The target is a nucleotidyltransferase substrate binding protein from Paenibacillaceae.

Target sequence: MTFPIEKLKRLRYNEKQFSEALHSLSKAIGERNFNEYVRDATIQRFEYTYETAWKVLKSVLSFQGVELRHPREIFSEAFASGWIENPKHWEAMIEDRNLTTHTYKERTAQAVYAAICKEYYPELQRLQHAITKVIQEHVEPLDENRGKP

Starting minibinder sequence: QFFSLEDLKALGPEGRRRFLAFQLKRMALILKRRGSPEYRELKYGKNADDASAAAAADDDYYDYDDDDDDDDGGDSFLSNLYYFSYLLLLLTQ

The predicted pose of the binder on its target:
Amino acid sequence: MTFPIEKLKRLRYNEKQFSEALHSLSKAIGERNFNEYVRDATIQRFEYTYETAWKVLKSVLSFQGVELRHPREIFSEAFASGWIENPKHWEAMIEDRNLTTHTYKERTAQAVYAAICKEYYPELQRLQHAITKVIQEHVEPLDENRGKP
Amino acid sequence: QFFSLEDLKALGPEGRRRFLAFQLKRMALILKRRGSPEYRELKYGKNADDASAAAAADDDYYDYDDDDDDDDGGDSFLSNLYYFSYLLLLLTQ
Repeated sequence: MTFPIEKLKRLRYNEKQFSEALHSLSKAIGERNFNEYVRDATIQRFEYTYETAWKVLKSVLSFQGVELRHPREIFSEAFASGWIENPKHWEAMIEDRNLTTHTYKERTAQAVYAAICKEYYPELQRLQHAITKVIQEHVEPLDENRGKP
Repeated sequence: QFFSLEDLKALGPEGRRRFLAFQLKRMALILKRRGSPEYRELKYGKNADDASAAAAADDDYYDYDDDDDDDDGGDSFLSNLYYFSYLLLLLTQ
């Protein structure tokens, strides 16, 4: 057996992309002068952050030998693994992501924006902390000791 | 794709014990949570019954643009169980 270097590279890349996306989203949420452009930017950045969230989770699972393709499979296994704790918030997030992708209405956009600010962004922050902890405790020790006698 | 015996030996006895304790705790949580209504709703959506949800799970997300590299490892609880069994064998050496 060999150390899964390509899986580690993918995991670190995806973790970086998720962290950068989350930071970008936080800047849109923090904008003082709300208008339609800030709202639409927040929704767009949320959509990208959501995508990078399930991709980083996919790569953590793949690093552990679990290969999953679909976001619902990935999120359910993340819940089973203890990396997300609020499955009802994640169910609502999935439904709102689908609304912004397939249909757009002004009232719907305002409701999704409010939910992003109040519920989804804090949930994504909790995910970032959980993933950082998993990497620090269970990936980095194996990488640091690689090749030692 | 699992870690080698040399990688796990390099952790030392305390490192292997901590890694195993983490994996056993995680597996216990997985067993508990996979039986929960919350897991089923998140995996299959709110219109789930067991047969319909299995058939409809792939329809929630059409046309993913992001390709993924299929490794030879299948998804499963069984892959994690075999990995745990391998780790337990390392502790007896």

All structures here are computed, and the effect of each replacement is inferred from a predicted interface rather than measured.

## R33N in helix 2

What happens when the binder's R33 shortens to asparagine? R33N is predicted to bind worse, so the starting design remains the parent sequence. Arginine hydrogen-bonds to the backbone of target F79 and I84 and forms a salt bridge with E85. Asparagine bonds to the target backbone at F79 and A80 but no longer engages I84 or E85, which suggests that both reach and charge matter.

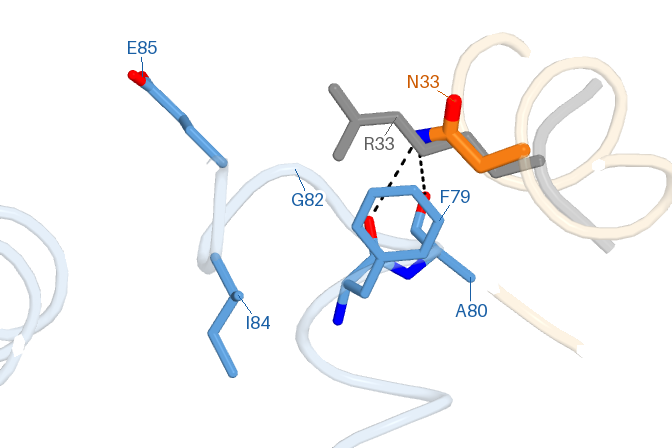
R33N beside target F79, A80, I84 and E85, with the old side chain in gray, the new one in orange and target residues in blue. Throughout, dashed lines are the polar contacts of just the one model drawn; some don't hold up in repeat predictions, and the text doesn't count them.

## G15N in helix 2

Does it help to give the binder's G15 a side chain? G15N comes out ahead in the prediction and becomes the parent sequence. Neither residue touches the target consistently. Elsewhere, binder Q23 gains a hydrogen bond to target Q64, while binder F3 leaves target F63 and binder D60 loses its salt bridge to target R72. These shifts offer no clear explanation, though replacing a flexible glycine may steady the helix.

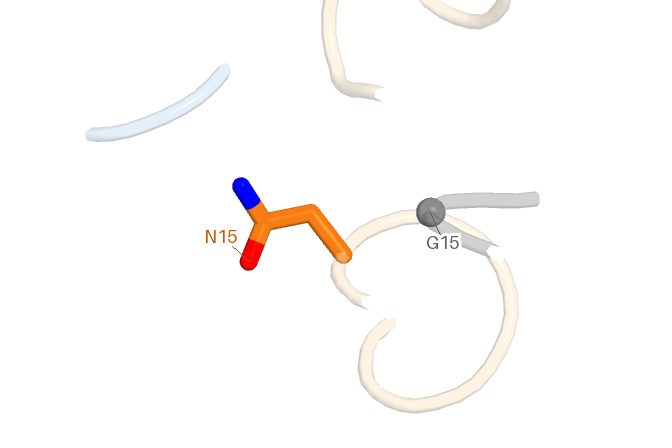
G15N, with no target residue near enough to show.

## A56Y with N80W

How does the binder fare with two new aromatics, A56Y in helix 4 and N80W in helix 5? This mutant ranks about level with the parent sequence, and neither replacement is kept. Y56 reaches target H70, where alanine had no regular partner. W80 rests against target V66 but gives up asparagine's hydrogen bond to target E77. The effects may cancel, or both may be small.

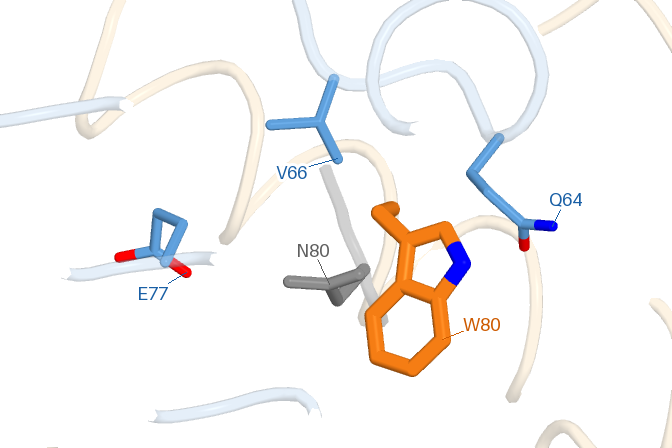
N80W near target Q64, V66 and E77.

## F19K with L42A

What follows from pairing F19K in helix 2 with L42A in helix 3? The result is a large predicted loss, and the pair is dropped. In the parent sequence, F19 lies against target H138 and L142, while L42 nestles among target F75, S76, P87 and W90. The mutant cannot be placed reliably on the target. Putting a charge in one greasy contact and hollowing out another could each be costly, but their shares cannot be separated.

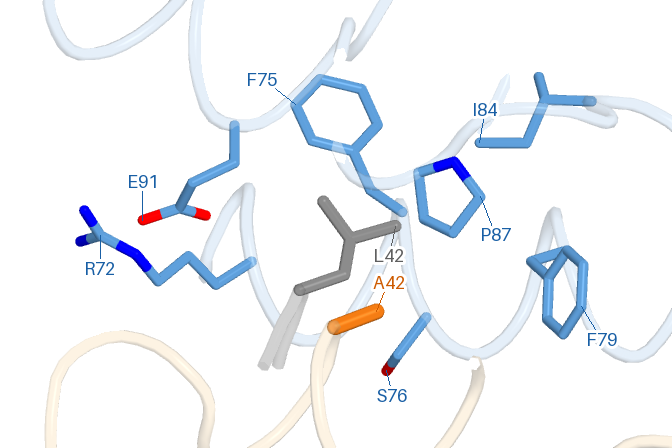
L42A among target R72, F75, S76, F79 and P87.

## D60L with D65W

Can the binder's acidic loop take the hydrophobic replacements D60L and D65W? The prediction hardly moves, and the parent sequence stays. D60 only grazes target P71, and leucine is similarly marginal against target T101 and H102. Position 65 has no lasting contact either way, so neither new side chain seems to find a pocket. Binder Q23 also loses its bond to target Q64.

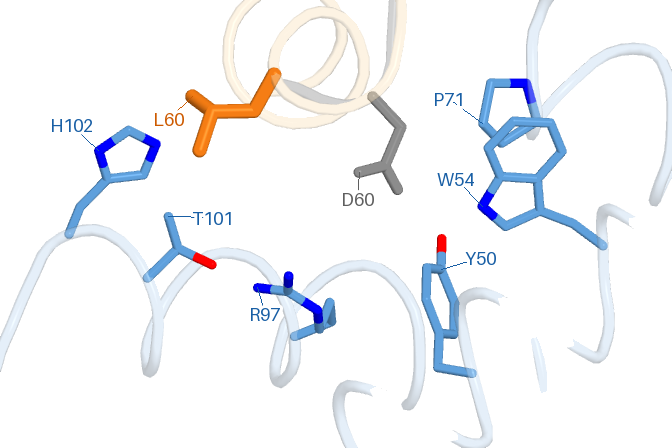
D60L with target W54, P71, R97, T101 and H102.

## R33I in helix 2

Could a branched hydrocarbon stand in for the binder's R33? R33I ranks far lower, with no dependable binding arrangement, and is discarded. Isoleucine's side chain can supply neither the hydrogen bonds to the backbone of target F79 and I84 nor the salt bridge to E85. Asparagine retains some backbone bonding and suffers less, so polar contact with this stretch of the target appears central.

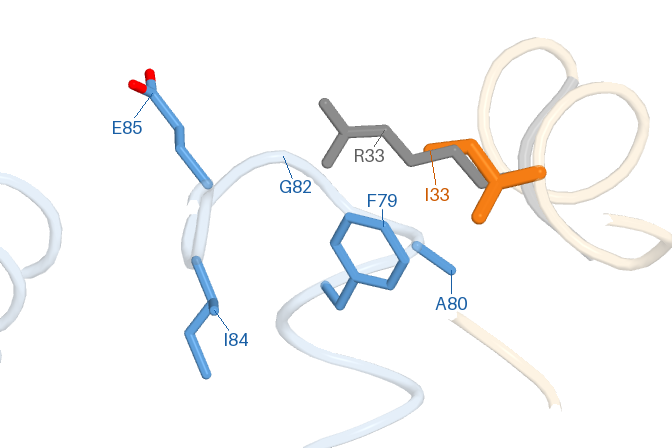
R33I next to target F79, A80, I84 and E85.

## Y83R in helix 5

What if the binder's Y83 trades its ring for a flexible, charged chain? Y83R is expected to be a weaker binder and is not kept. Tyrosine sits against target Q64, whereas arginine merely brushes Q64 and V66. The bond from binder Q23 to target Q64 disappears too. The broad ring probably covers this surface better than arginine can.

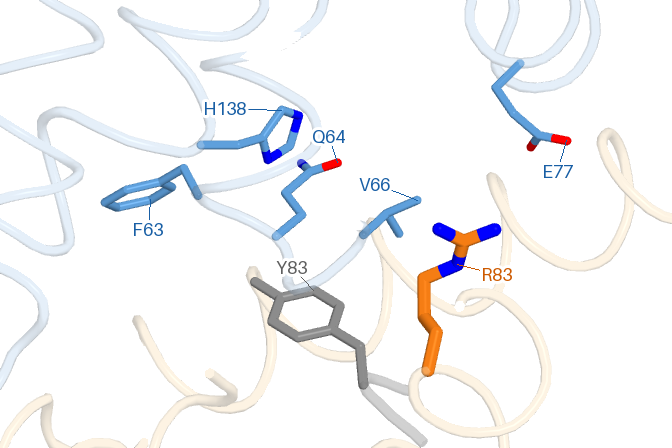
Y83R near target F63, Q64, V66 and H138.

## D66H in the loop

Does the charge on the binder's D66 matter? D66H ranks about the same, leaving the parent sequence unchanged. Aspartate's salt bridge to target K58 goes, and histidine finds no stable partner. Meanwhile, binder F3 meets target F63 and binder D7 bonds to the backbone of the target's own F3. The salt bridge may be worth little, or these distant gains may offset it.

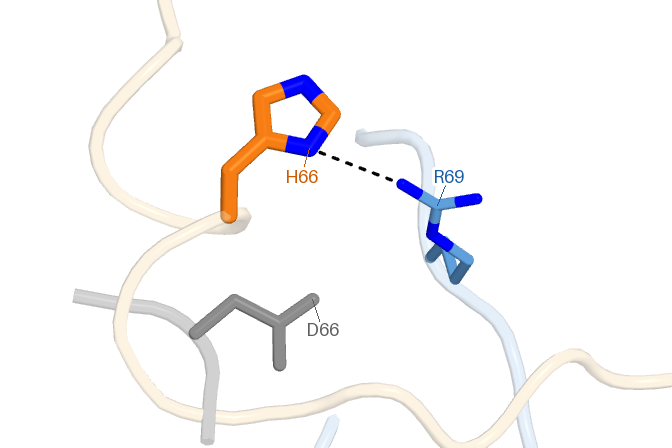
D66H near target R69, with the old binder overlaid on the new pose.

## D58M in helix 4

Is methionine any different from aspartate at binder position 58? D58M brings no clear predicted gain or loss and is set aside. Aspartate skims target H70 and R72, and methionine makes no persistent contact. The position seems too peripheral for this change in chemistry to register.

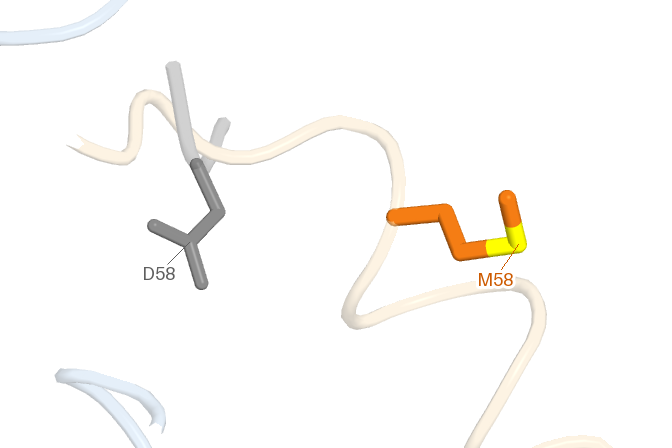
D58M, with the old binder overlaid on the new pose and no target residue in range.

## Y86E in helix 5

What does an acid do in place of the binder's Y86? Y86E comes out behind in the prediction, so tyrosine stays. Neither residue holds a contact with the target, and binder R18 even gains a hydrogen bond to the backbone of target E137. The contacts do not explain the loss; tyrosine may support the binder's own fold.

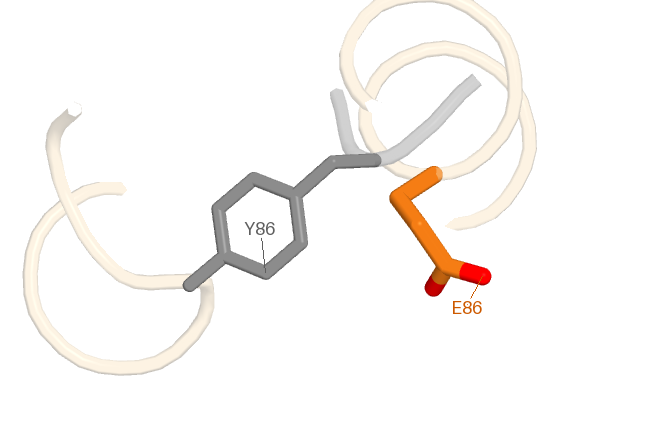
Y86E, with the old binder superimposed on the new pose and no target residue close by.

## Y39L in helix 3

Does the binder's Y39 need to be aromatic? Y39L is predicted to bind about as well, though it is not adopted. Leucine covers the same target residues as tyrosine, S76, F79 and A80, so hydrophobic bulk appears sufficient. Binder Q23 and R33 lose their hydrogen bonds to target Q64 and I84, respectively, at no evident cost.

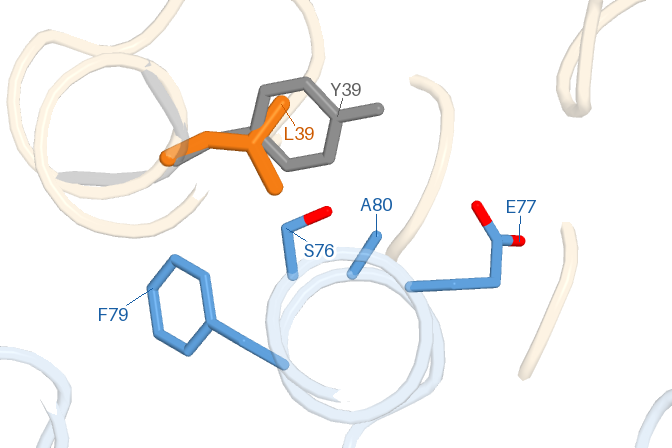
Y39L against target S76, E77, F79 and A80.

## I30Y in helix 2

Is there room for tyrosine in place of the binder's I30? I30Y finishes level in the prediction, and the parent sequence holds. Both residues touch target A80 and share a backbone-to-backbone hydrogen bond with it. Tyrosine also leans on target E77 and hydrogen-bonds to it, while binder Q23 loses its bond to target Q64. The ring fits, but brings no net advantage.

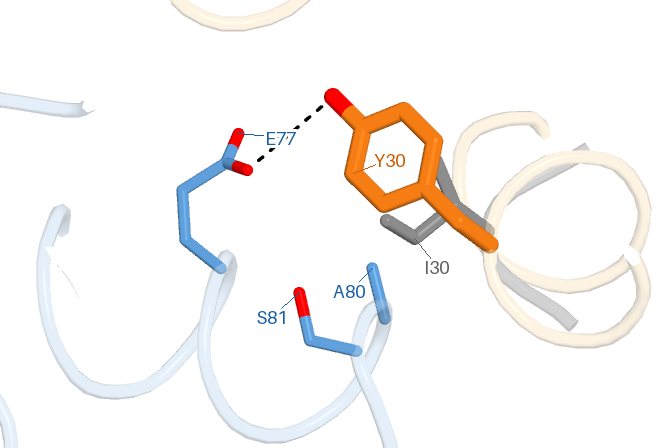
I30Y beside target E77, A80 and S81.

## E38D in helix 3

What comes of shortening the binder's E38 by one carbon? E38D leaves the ranking essentially unchanged and is not carried forward. Aspartate keeps glutamate's contacts with target F79 and P87 and adds a salt bridge to K88. However, binder E41 now lies against target E91, and repulsion between these acids may cancel the benefit.

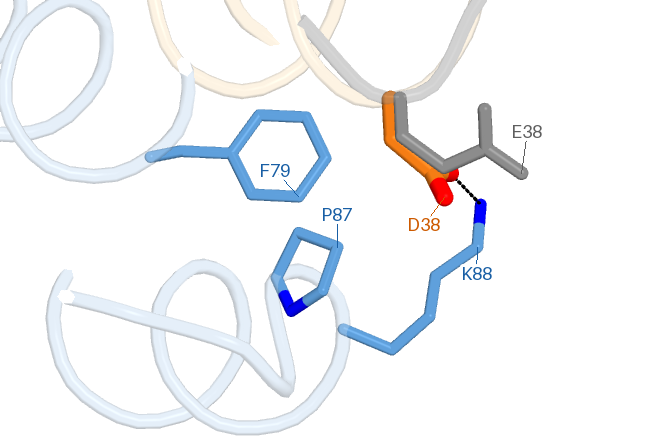
E38D with target F79, P87 and K88.

## N80R in helix 5

Would a positive charge suit binder position 80? N80R is predicted to bind worse and is rejected. Asparagine's hydrogen bond to target E77 becomes a salt bridge, and arginine also touches target V66. Binder Q23 loses its bond to target Q64, but that happens in neutral mutants too. The contacts leave this loss unexplained, and show that a new salt bridge guarantees nothing.

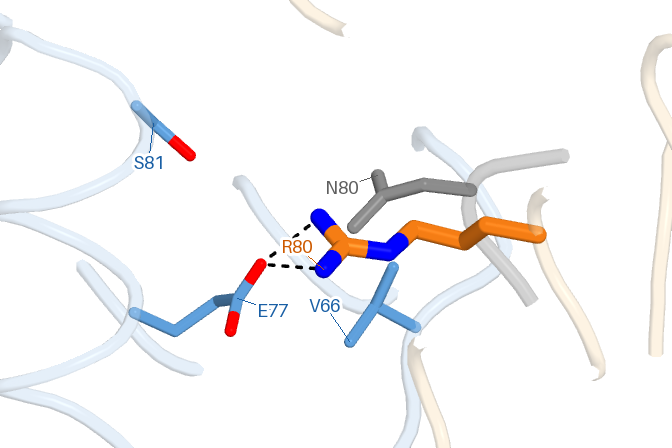
N80R near target V66, E77 and S81.

## N80M in helix 5

How about uncharged methionine at the same position? N80M ranks alongside the parent sequence, which keeps its asparagine. Like tryptophan, methionine exchanges the hydrogen bond to target E77 for contact with target V66. A polar contact and a hydrophobic one seem roughly interchangeable here.

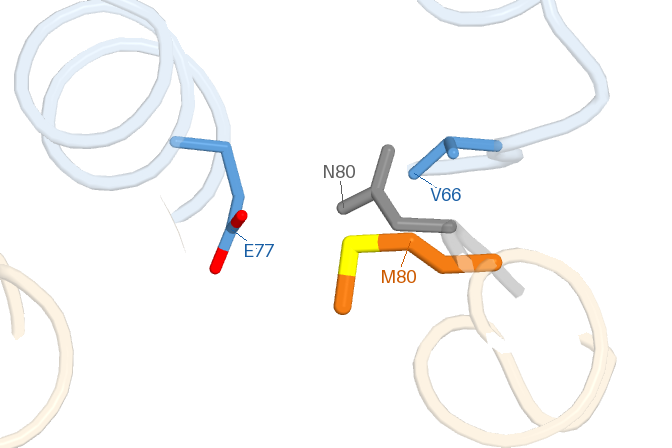
N80M with target V66 and E77.

## L11I with E41K

What happens when L11I in helix 1 accompanies the charge reversal E41K in helix 3? This mutant is expected to be a stronger binder, and both replacements enter the parent sequence. Position 11 keeps target L142 and swaps P141 for N145. Position 41 gives up a salt bridge to target K88, but lysine settles against target E91 and its backbone bonds to target R72.

In the binder's loop, D60 regains its salt bridge to target R72, and the backbone of Y61 bonds to target N98. Lysine plausibly suits the acidic E91 better than glutamate does, although neither replacement is tested alone.

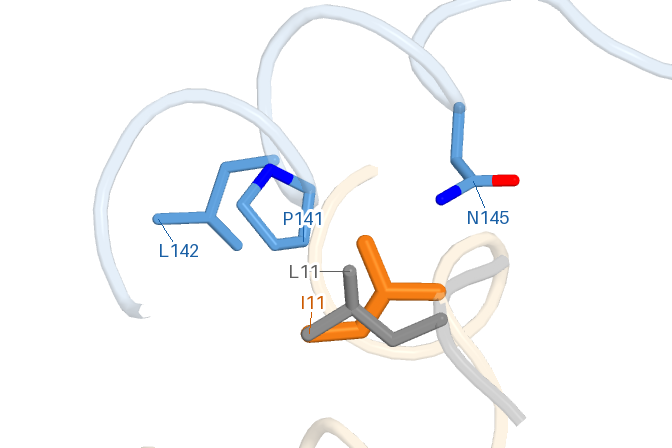
L11I beside target P141, L142 and N145.

## I30H in helix 2

How does histidine compare with the binder's I30? I30H ranks lower than the updated parent sequence and is dropped. It preserves the contacts with target A80 and adds a hydrogen bond to target E77, as tyrosine does without penalty in the earlier background. Histidine lacks tyrosine's packing against E77, so it may bring polarity without enough compensating surface. Distant contacts shift as well, including binder F19 leaving target L142, which makes the cause uncertain.

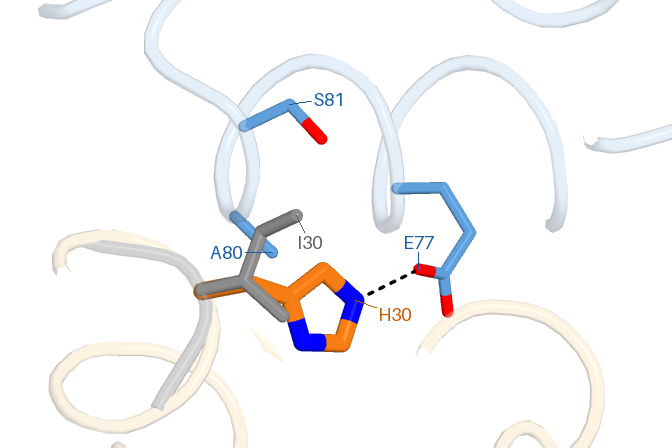
I30H next to target E77, A80 and S81.

## L29N in helix 2

And if the binder's L29 becomes a polar residue of similar size? L29N gives a predicted gain and joins the parent sequence. Leucine makes only glancing contact with target A80, S81 and G82, whereas asparagine fits against S81 and G82. An amide may be a better match for this serine and glycine at the end of a target helix. Binder I11, N15 and F19 also gain contact with target P141, while binder F3 loses target F3, P4 and F63.

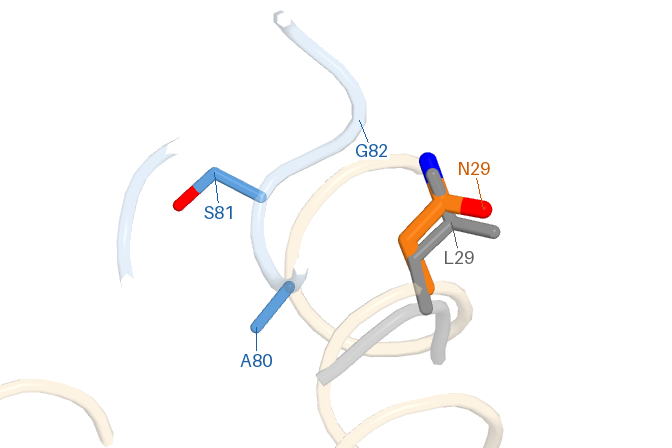
L29N beside target A80, S81 and G82.

## The resulting design

The best design overall carries L11I, G15N, L29N and E41K, and is predicted to bind far better than the start.

Final sequence: QFFSLEDLKAIGPENRRRFLAFQLKRMANILKRRGSPEYRKLKYGKNADDASAAAAADDDYYDYDDDDDDDDGGDSFLSNLYYFSYLLLLLTQ

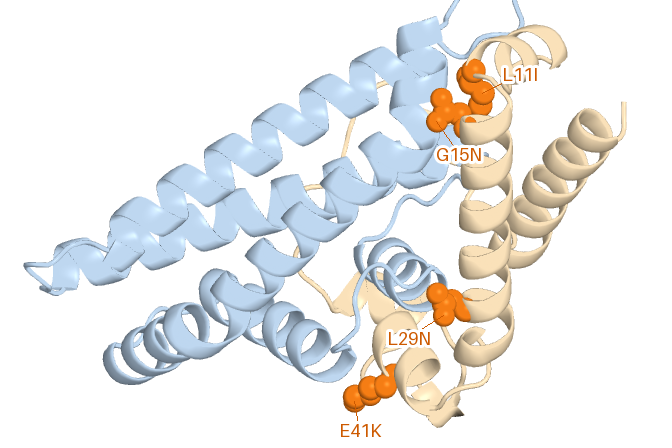
The whole final complex, with the target in pale blue, the binder in pale orange and side chains that differ from the start as orange spheres.

## What this target wants

The predictions favor a binder that grips the target from F75 to P87. The clearest requirement is binder R33, whose long, positive side chain reaches both the target backbone and E85. Around it, they favor a compact amide at binder position 29, isoleucine or tyrosine at 30, and tyrosine or leucine at 39.

Large hydrophobic side chains at binder positions 19 and 42 appear to anchor the target patches around L142 and W90, respectively, though the evidence comes from changing them together. The same caveat applies to the benefit of I11 and K41. The predictions also favor keeping binder Y83 against target Q64, and prefer N15 and Y86 for reasons that direct contacts do not settle.

The binder changes to avoid are asparagine or isoleucine at 33, F19K combined with L42A, histidine at 30, and the charged replacements N80R, Y83R and Y86E in helix 5. Replacements tried from position 56 to 66 make little predicted difference, and an added hydrogen bond or salt bridge to target E77 is not enough to make a design rank higher.